Substitutions in a minibinder against a Bacteroidota thioredoxin family protein

The target was a thioredoxin family protein from Bacteroidota.

Target sequence: MVATAFVPQDTTFHTSLAEARAIAQKEDKAILMVFAGSDWCRPCMQFKKEILESAEFSDFAGKKIVLLYLDFPTRKKNQLPEEQKKQNEKLAAQYNQQGSFPHIVLLDKNEKVLSTIKFHNQTPADFINECKKHLAS

Starting binder sequence: SEEDKEDFKNFFEMGKRILELRGGSKEALERFEKRMKKYLAENPNAEPAEVIREIFKIMKEALEEQ

This is the structural model for those sequences.
Amino acid sequence: MVATAFVPQDTTFHTSLAEARAIAQKEDKAILMVFAGSDWCRPCMQFKKEILESAEFSDFAGKKIVLLYLDFPTRKKNQLPEEQKKQNEKLAAQYNQQGSFPHIVLLDKNEKVLSTIKFHNQTPADFINECKKHLAS
Amino acid sequence: SEEDKEDFKNFFEMGKRILELRGGSKEALERFEKRMKKYLAENPNAEPAEVIREIFKIMKEALEEQ
């Protein structure tokens, strides 16, 4: 039997800060908080496809961070449940005051801001290394 | 289109809620509404990304002026 190497293609996209923090505390990880516009923001779509869905990022998220993905869709058919929308708006008011999209904030497990990370079409490895600069060894 | 107008209304209302959450006064909200209505009237064919950037830009200006 020929075994094909299976690389997880999907990182869990958490949508609850409370859940992401609980996991981060239990597993001693940071939180990567992403503000995105899934149905209108083309750089957000590129970031998701090229970084968040990469094998390199899946490995990174399995070891060092919990991905918290906060969506802001515009289309009526894509609107989020009210409680999710309220959380996302509250977090945008707190962490994305300039209203940039994508906006990427690295938090520690106690929700302390470690850095913002810019997406500028870097490779997955370079993006991950930028995050790692702010993480404890 | 009628769907685009509804989508922009949803984002406009989101912008007002975020402005309040950031401590915007009634005067800041009125400035936001006035400027957003002017922008939309002057830019009837704006793409969603442009409108959303303008929402946050005007929100920031309204907060800075209170």

All structures and binding outcomes here came from computation, and none was measured.

Mutant 1. R22K changed a residue in the binder's first helix, where the arginine had rested against target A93 and Q97 and hydrogen-bonded to the Q97 backbone. Once R22K was made, the predicted interaction with the target was severely undermined, and the starting design remained the running best. The lysine bonded to the backbone of A93 but lost Q97 altogether. Since the charge was unchanged, the likely difference was arginine's longer reach and broad guanidinium group, which suits a run of backbone carbonyls.

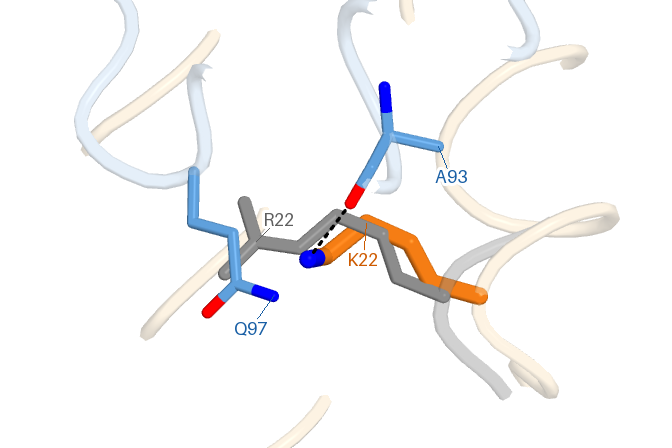
R22K near target A93 and Q97, with the old side chain in gray, the new one in orange and target residues in blue. The close-ups each come from a single predicted structure, whose polar contacts are dashed; a bond that most other predictions lack is treated as absent in the text.

Mutant 2. K38R altered the binder's second helix, at a lysine with no lasting target contact. With K38R, predicted binding came out about equal to the running best, and the substitution was not kept. The arginine did not engage the target either, which probably explained the indifference.

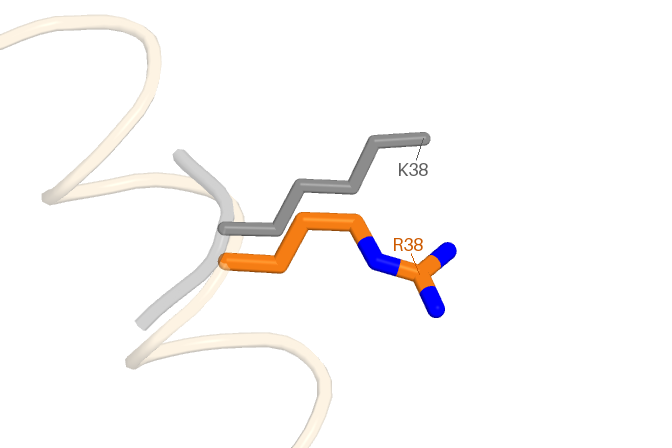
K38R, with no target residue near enough to draw.

Mutant 3. I18A shortened a first-helix side chain that had packed against E89 and A93 on a target helix. The substitution sharply reduced predicted affinity and was discarded. The complex could no longer be modelled with confidence, so there were no new contacts to interpret. Presumably the isoleucine supplied nonpolar bulk between the two helices that a lone methyl group could not replace.

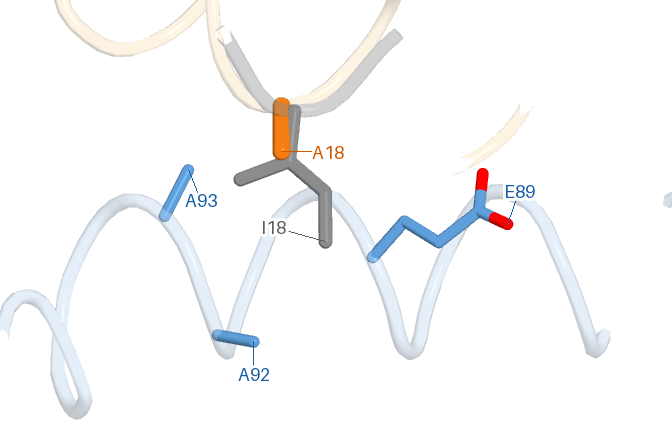
I18A beside target E89, A92 and A93.

Mutant 4. I52V trimmed a residue in the binder's third helix that had leaned on target W40. For I52V, the modelled result against the target was an improvement, and this became the running best. The valine kept W40 and also reached target F101. Binder P48 now met W40, while binder F11 lost target F72 and binder F56 lost F101. The smaller branched side chain may have let the third helix settle more comfortably against these aromatic rings.

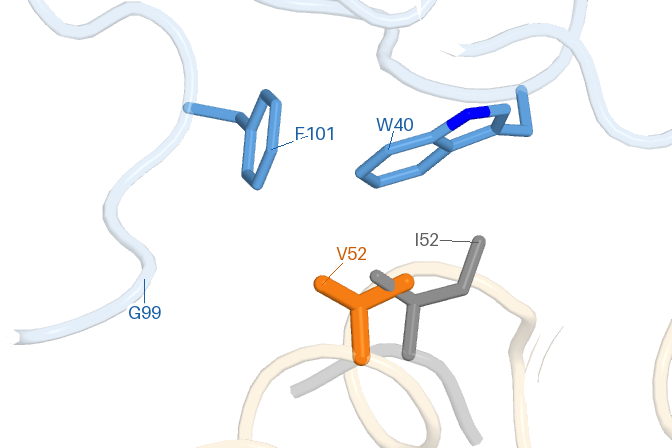
I52V with target W40, G99 and F101.

Mutant 5. D7R and K60R were made together. In the first helix, D7 had packed on target T74 and R75, with a backbone hydrogen bond to T74 and a salt bridge to R75. In the third, K60 had only grazed target Q98. The pair left predicted affinity essentially unchanged and was not kept. R7 bonded to T74 and to the backbone of target D39 and formed a salt bridge with D39, but it also put positive charge near R75. R60 packed on Q98 and bonded to its side chain and backbone. The gains at position 7 may have merely offset the lost attraction to R75.

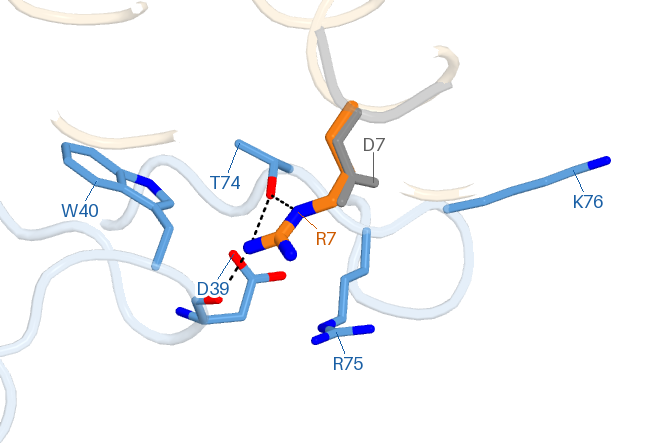
D7R among target D39, W40, T74, R75 and K76.

Mutant 6. E3V replaced a glutamate near the start of the binder's first helix that had formed a salt bridge with target R75. Once E3V was made, the predicted interaction was preserved at about the level of the running best, which stayed in place. The valine made no steady contact, and binder D7 also lost its bridge to R75. These charge pairs apparently contributed little, as is common when water competes for them.

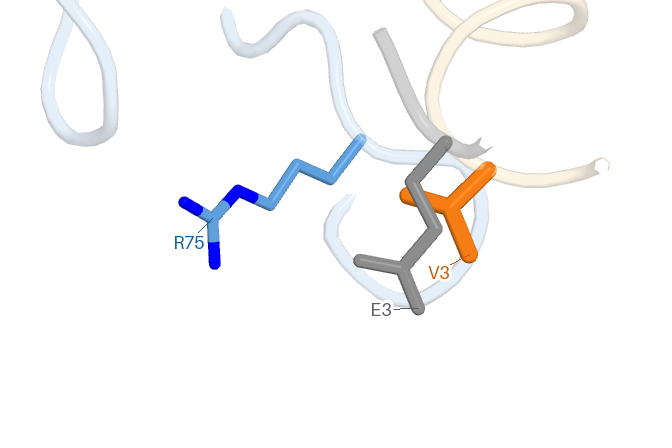
E3V and target R75.

Mutant 7. D7R was paired with N10R, a turn further along the first helix. Binder D7 had contacted target T74 and R75, and N10 had hydrogen-bonded to the T74 backbone. With both substitutions, predicted binding came out stronger, and they entered the running best. R7 bonded to the backbone of target D39 and kept its contacts with T74 and its packing on R75, although the salt bridges from binder positions 3 and 7 to R75 were gone. R10 retained the T74 backbone bond and added packing on target K76. Long side chains that donate hydrogen bonds seemed to suit this loop despite its positive charge. Mutant 5 hinted that N10R mattered, but it was never tried alone, so the gain belonged to the pair.

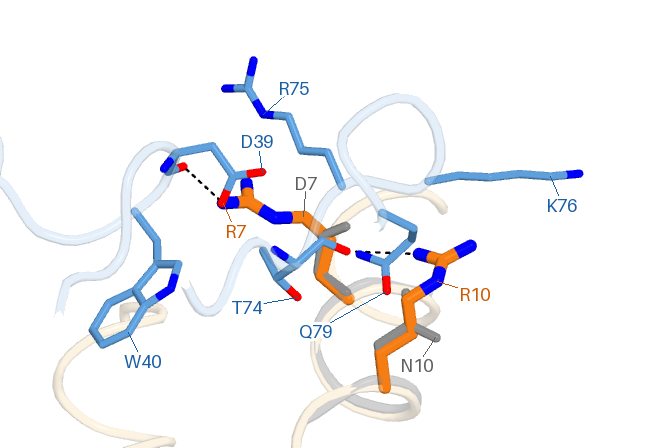
D7R and N10R with target D39, W40, T74, R75, K76 and Q79.

Mutant 8. F32Y added a hydroxyl to a second-helix residue of the binder that had no regular contact with the target. The substitution was neutral with respect to predicted affinity and was left out. The tyrosine also stayed clear of the interface, so the hydroxyl had no target partner to gain.

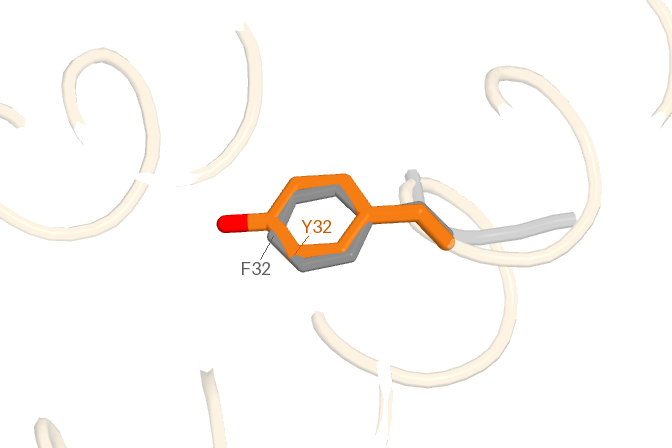
F32Y, with no target residue close enough to show.

Mutant 9. F11V and P48I changed the binder's first and third helices. F11 had packed on target W40 and T74, and P48 on W40. The modelled result for the pair was an improvement on the running best, and both were carried forward. V11 only brushed T74, while I48 packed on W40. Elsewhere, binder R7 traded its backbone bond to T74 for another hydrogen bond to that residue, binder L21 met target A93, and binder R22 bonded to the backbone of target A92. Isoleucine may have covered the tryptophan better, or removing the large ring may have eased the first helix into place. The two effects could not be separated.

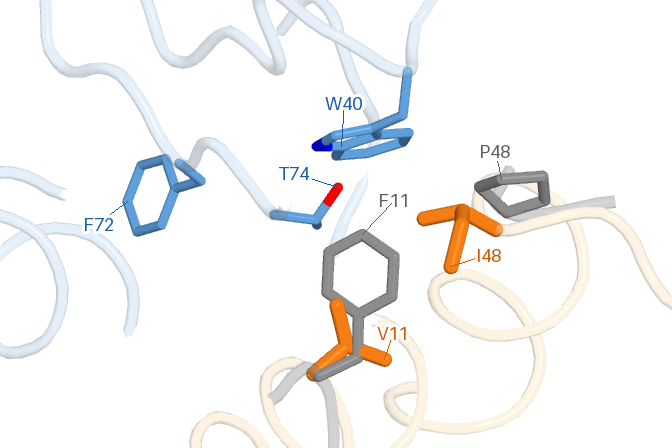
F11V and P48I near target W40, F72 and T74.

Mutant 10. N45D introduced a negative charge in a binder loop, where the asparagine had made no persistent target contact. The mutation spared predicted affinity without improving it and was not kept. The aspartate found no partner on the target either.

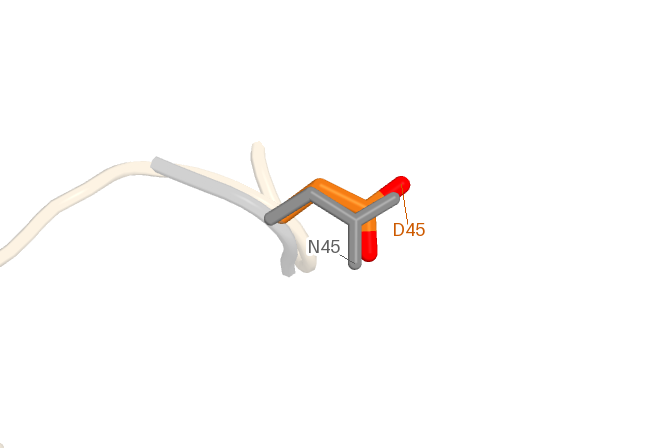
N45D, with no target residue within drawing range.

Mutant 11. R7F put an aromatic ring where the binder's arginine had hydrogen-bonded to target T74 and the D39 backbone and packed on T74 and R75. Once R7F was made, the predicted interaction was badly weakened, so the arginine stayed. The phenylalanine touched only T74, and binder R22 lost its bonds to the backbone of target A92 and A93. Removing the like charge beside R75 did not compensate. Both aspartate and arginine had been workable here, suggesting that this spot needed a polar side chain more than a particular charge.

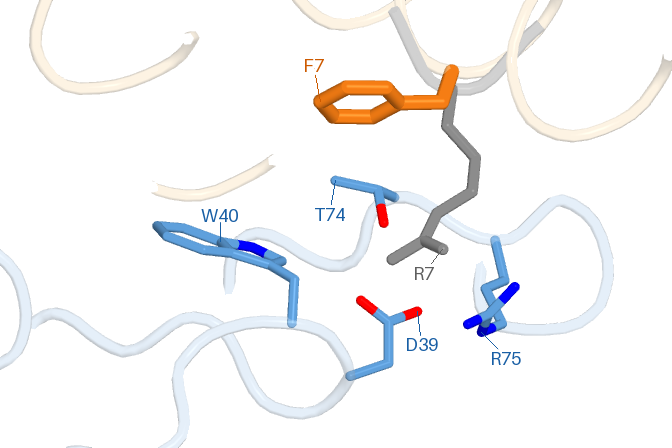
R7F with target D39, W40, T74 and R75.

Mutant 12. E20A was combined with K60R. Binder E20, in the first helix, had no stable target contact, and K60 barely reached target Q98. With these two, predicted binding came out about equal to the running best, and neither was kept. A20 made no contact, R60 again bonded to and packed on Q98, and binder F56 regained target F101. Meanwhile binder R17, L21 and R22 each lost some contact with the target helix, which may have cancelled any benefit.

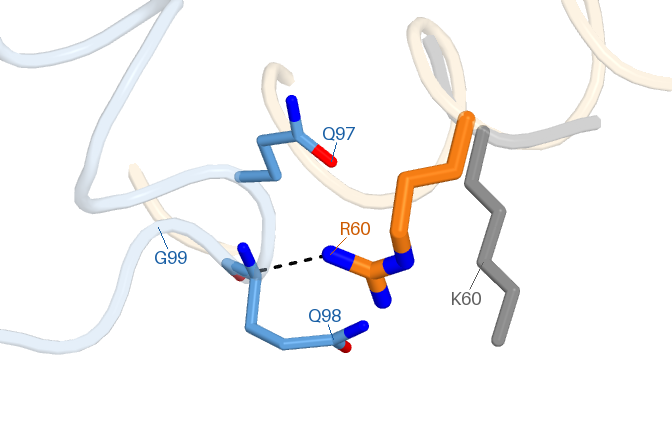
K60R near target Q97, Q98 and G99.

Mutant 13. E30D, at a second-helix binder residue that did not engage the target, accompanied K60R, at the lysine skimming target Q98. The substitutions were neutral for predicted affinity and were dropped. D30 remained out of contact and R60 took hold of Q98, while binder L21 and R22 lost contacts around target A92 and A93. Again, a gain in one place may have been paid for in another.

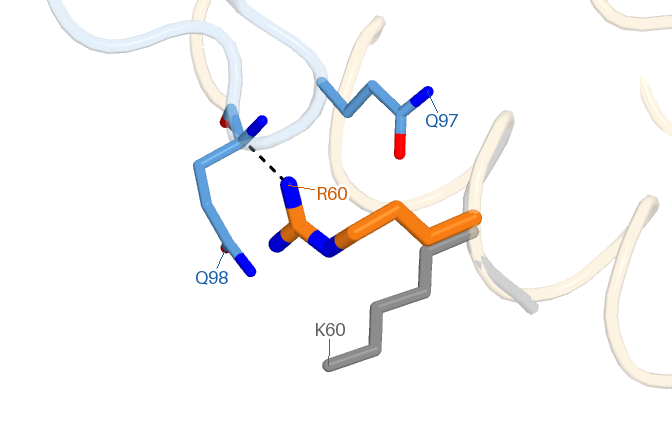
K60R beside target Q97 and Q98.

Mutant 14. E3I and K60L made two binder positions nonpolar. By this stage E3 only brushed target R75 and K76, as K60 did Q98. The modelled result was no appreciable change from the running best, which was retained. I3 had no steady contact, L60 packed on Q98, and binder R22 lost its bonds to the backbone of target A92, A93 and N96. With lysine, arginine and leucine all tolerated, position 60 seemed to matter little.

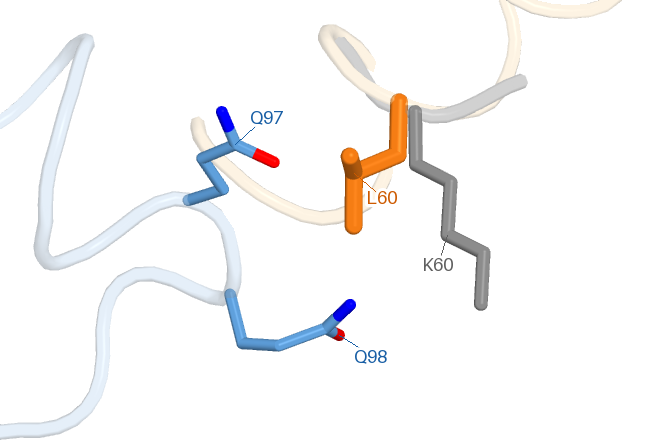
K60L beside target Q97 and Q98.

Mutant 15. N45D and K60R joined the change at the binder's noncontacting loop residue with that at the lysine bordering target Q98. Together they left predicted affinity about where it was and were not adopted. D45 stayed off the target, R60 bonded to Q98, and binder F56 met target F101, while binder L21 and R22 loosened around target A92 and A93. Since N45D alone had been neutral, K60R probably added little itself.

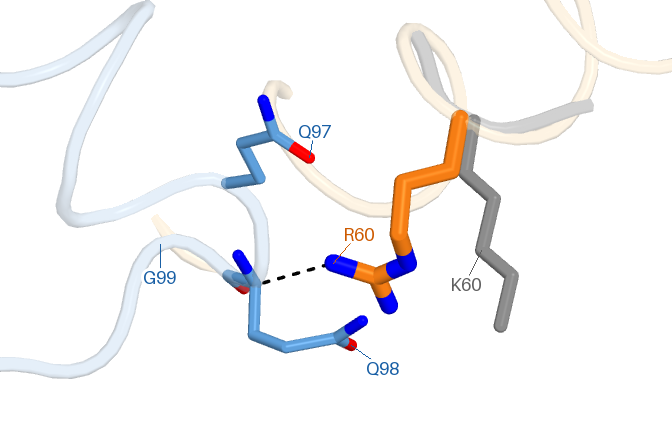
K60R with target Q97, Q98 and G99.

Mutant 16. E2K reversed a charge at the start of the binder's first helix, where the glutamate had no steady target contact, and came with K60R next to target Q98. Once both were made, the predicted interaction was much the same as for the running best, and neither was kept. K2 made no contact, R60 engaged Q98, and binder F56 touched target F101. Binder R22 lost its bonds to the backbone of target A92, A93 and N96 but kept Q97, which may have been its more important partner.

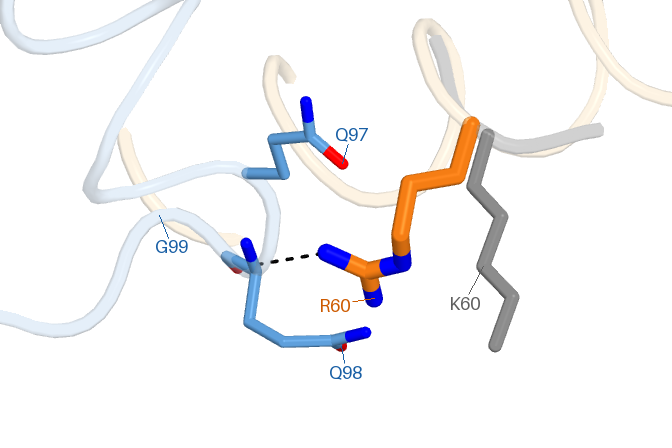
K60R alongside target Q97, Q98 and G99.

The best design overall was mutant 9, carrying D7R, N10R, F11V, P48I and I52V. It was predicted to bind far better than the starting design, with a confidently modelled interface.

Final binder sequence: SEEDKERFKRVFEMGKRILELRGGSKEALERFEKRMKKYLAENPNAEIAEVVREIFKIMKEALEEQ

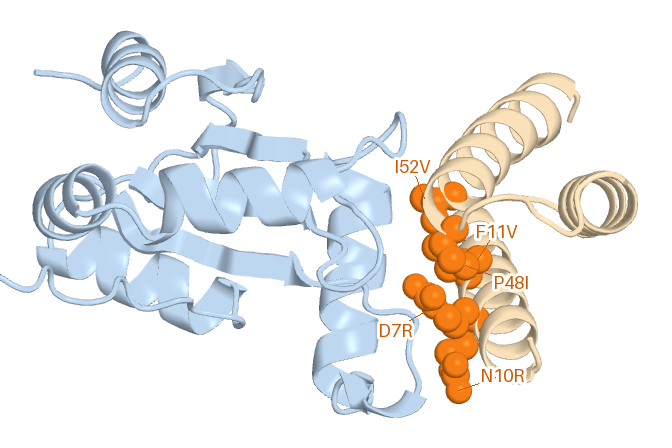
The final complex, with the target in pale blue, the binder in pale orange and side chains that differ from the start as orange spheres.

Along the target helix bearing E89 and A93, the predictions favored a bulky nonpolar residue at binder position 18 and an arginine at 22 that reached the backbone from A92 to Q97. Binder M14, R17 and L21 also lay on this helix, with R17 forming a salt bridge to E89, but were never varied. At target D39 and T74 to K76, the favored arrangement was arginines at binder positions 7 and 10 together, bonding to the backbone. Around target W40 and F101, it was branched aliphatic residues, with valine at binder position 52 and isoleucine at 48, the latter tested only alongside valine at 11.

The predictions argued against alanine at binder position 18, lysine at 22 and phenylalanine at 7. They showed no clear benefit from extra contacts with target Q98 or from the changes tried away from the interface, and little need for salt bridges to target R75.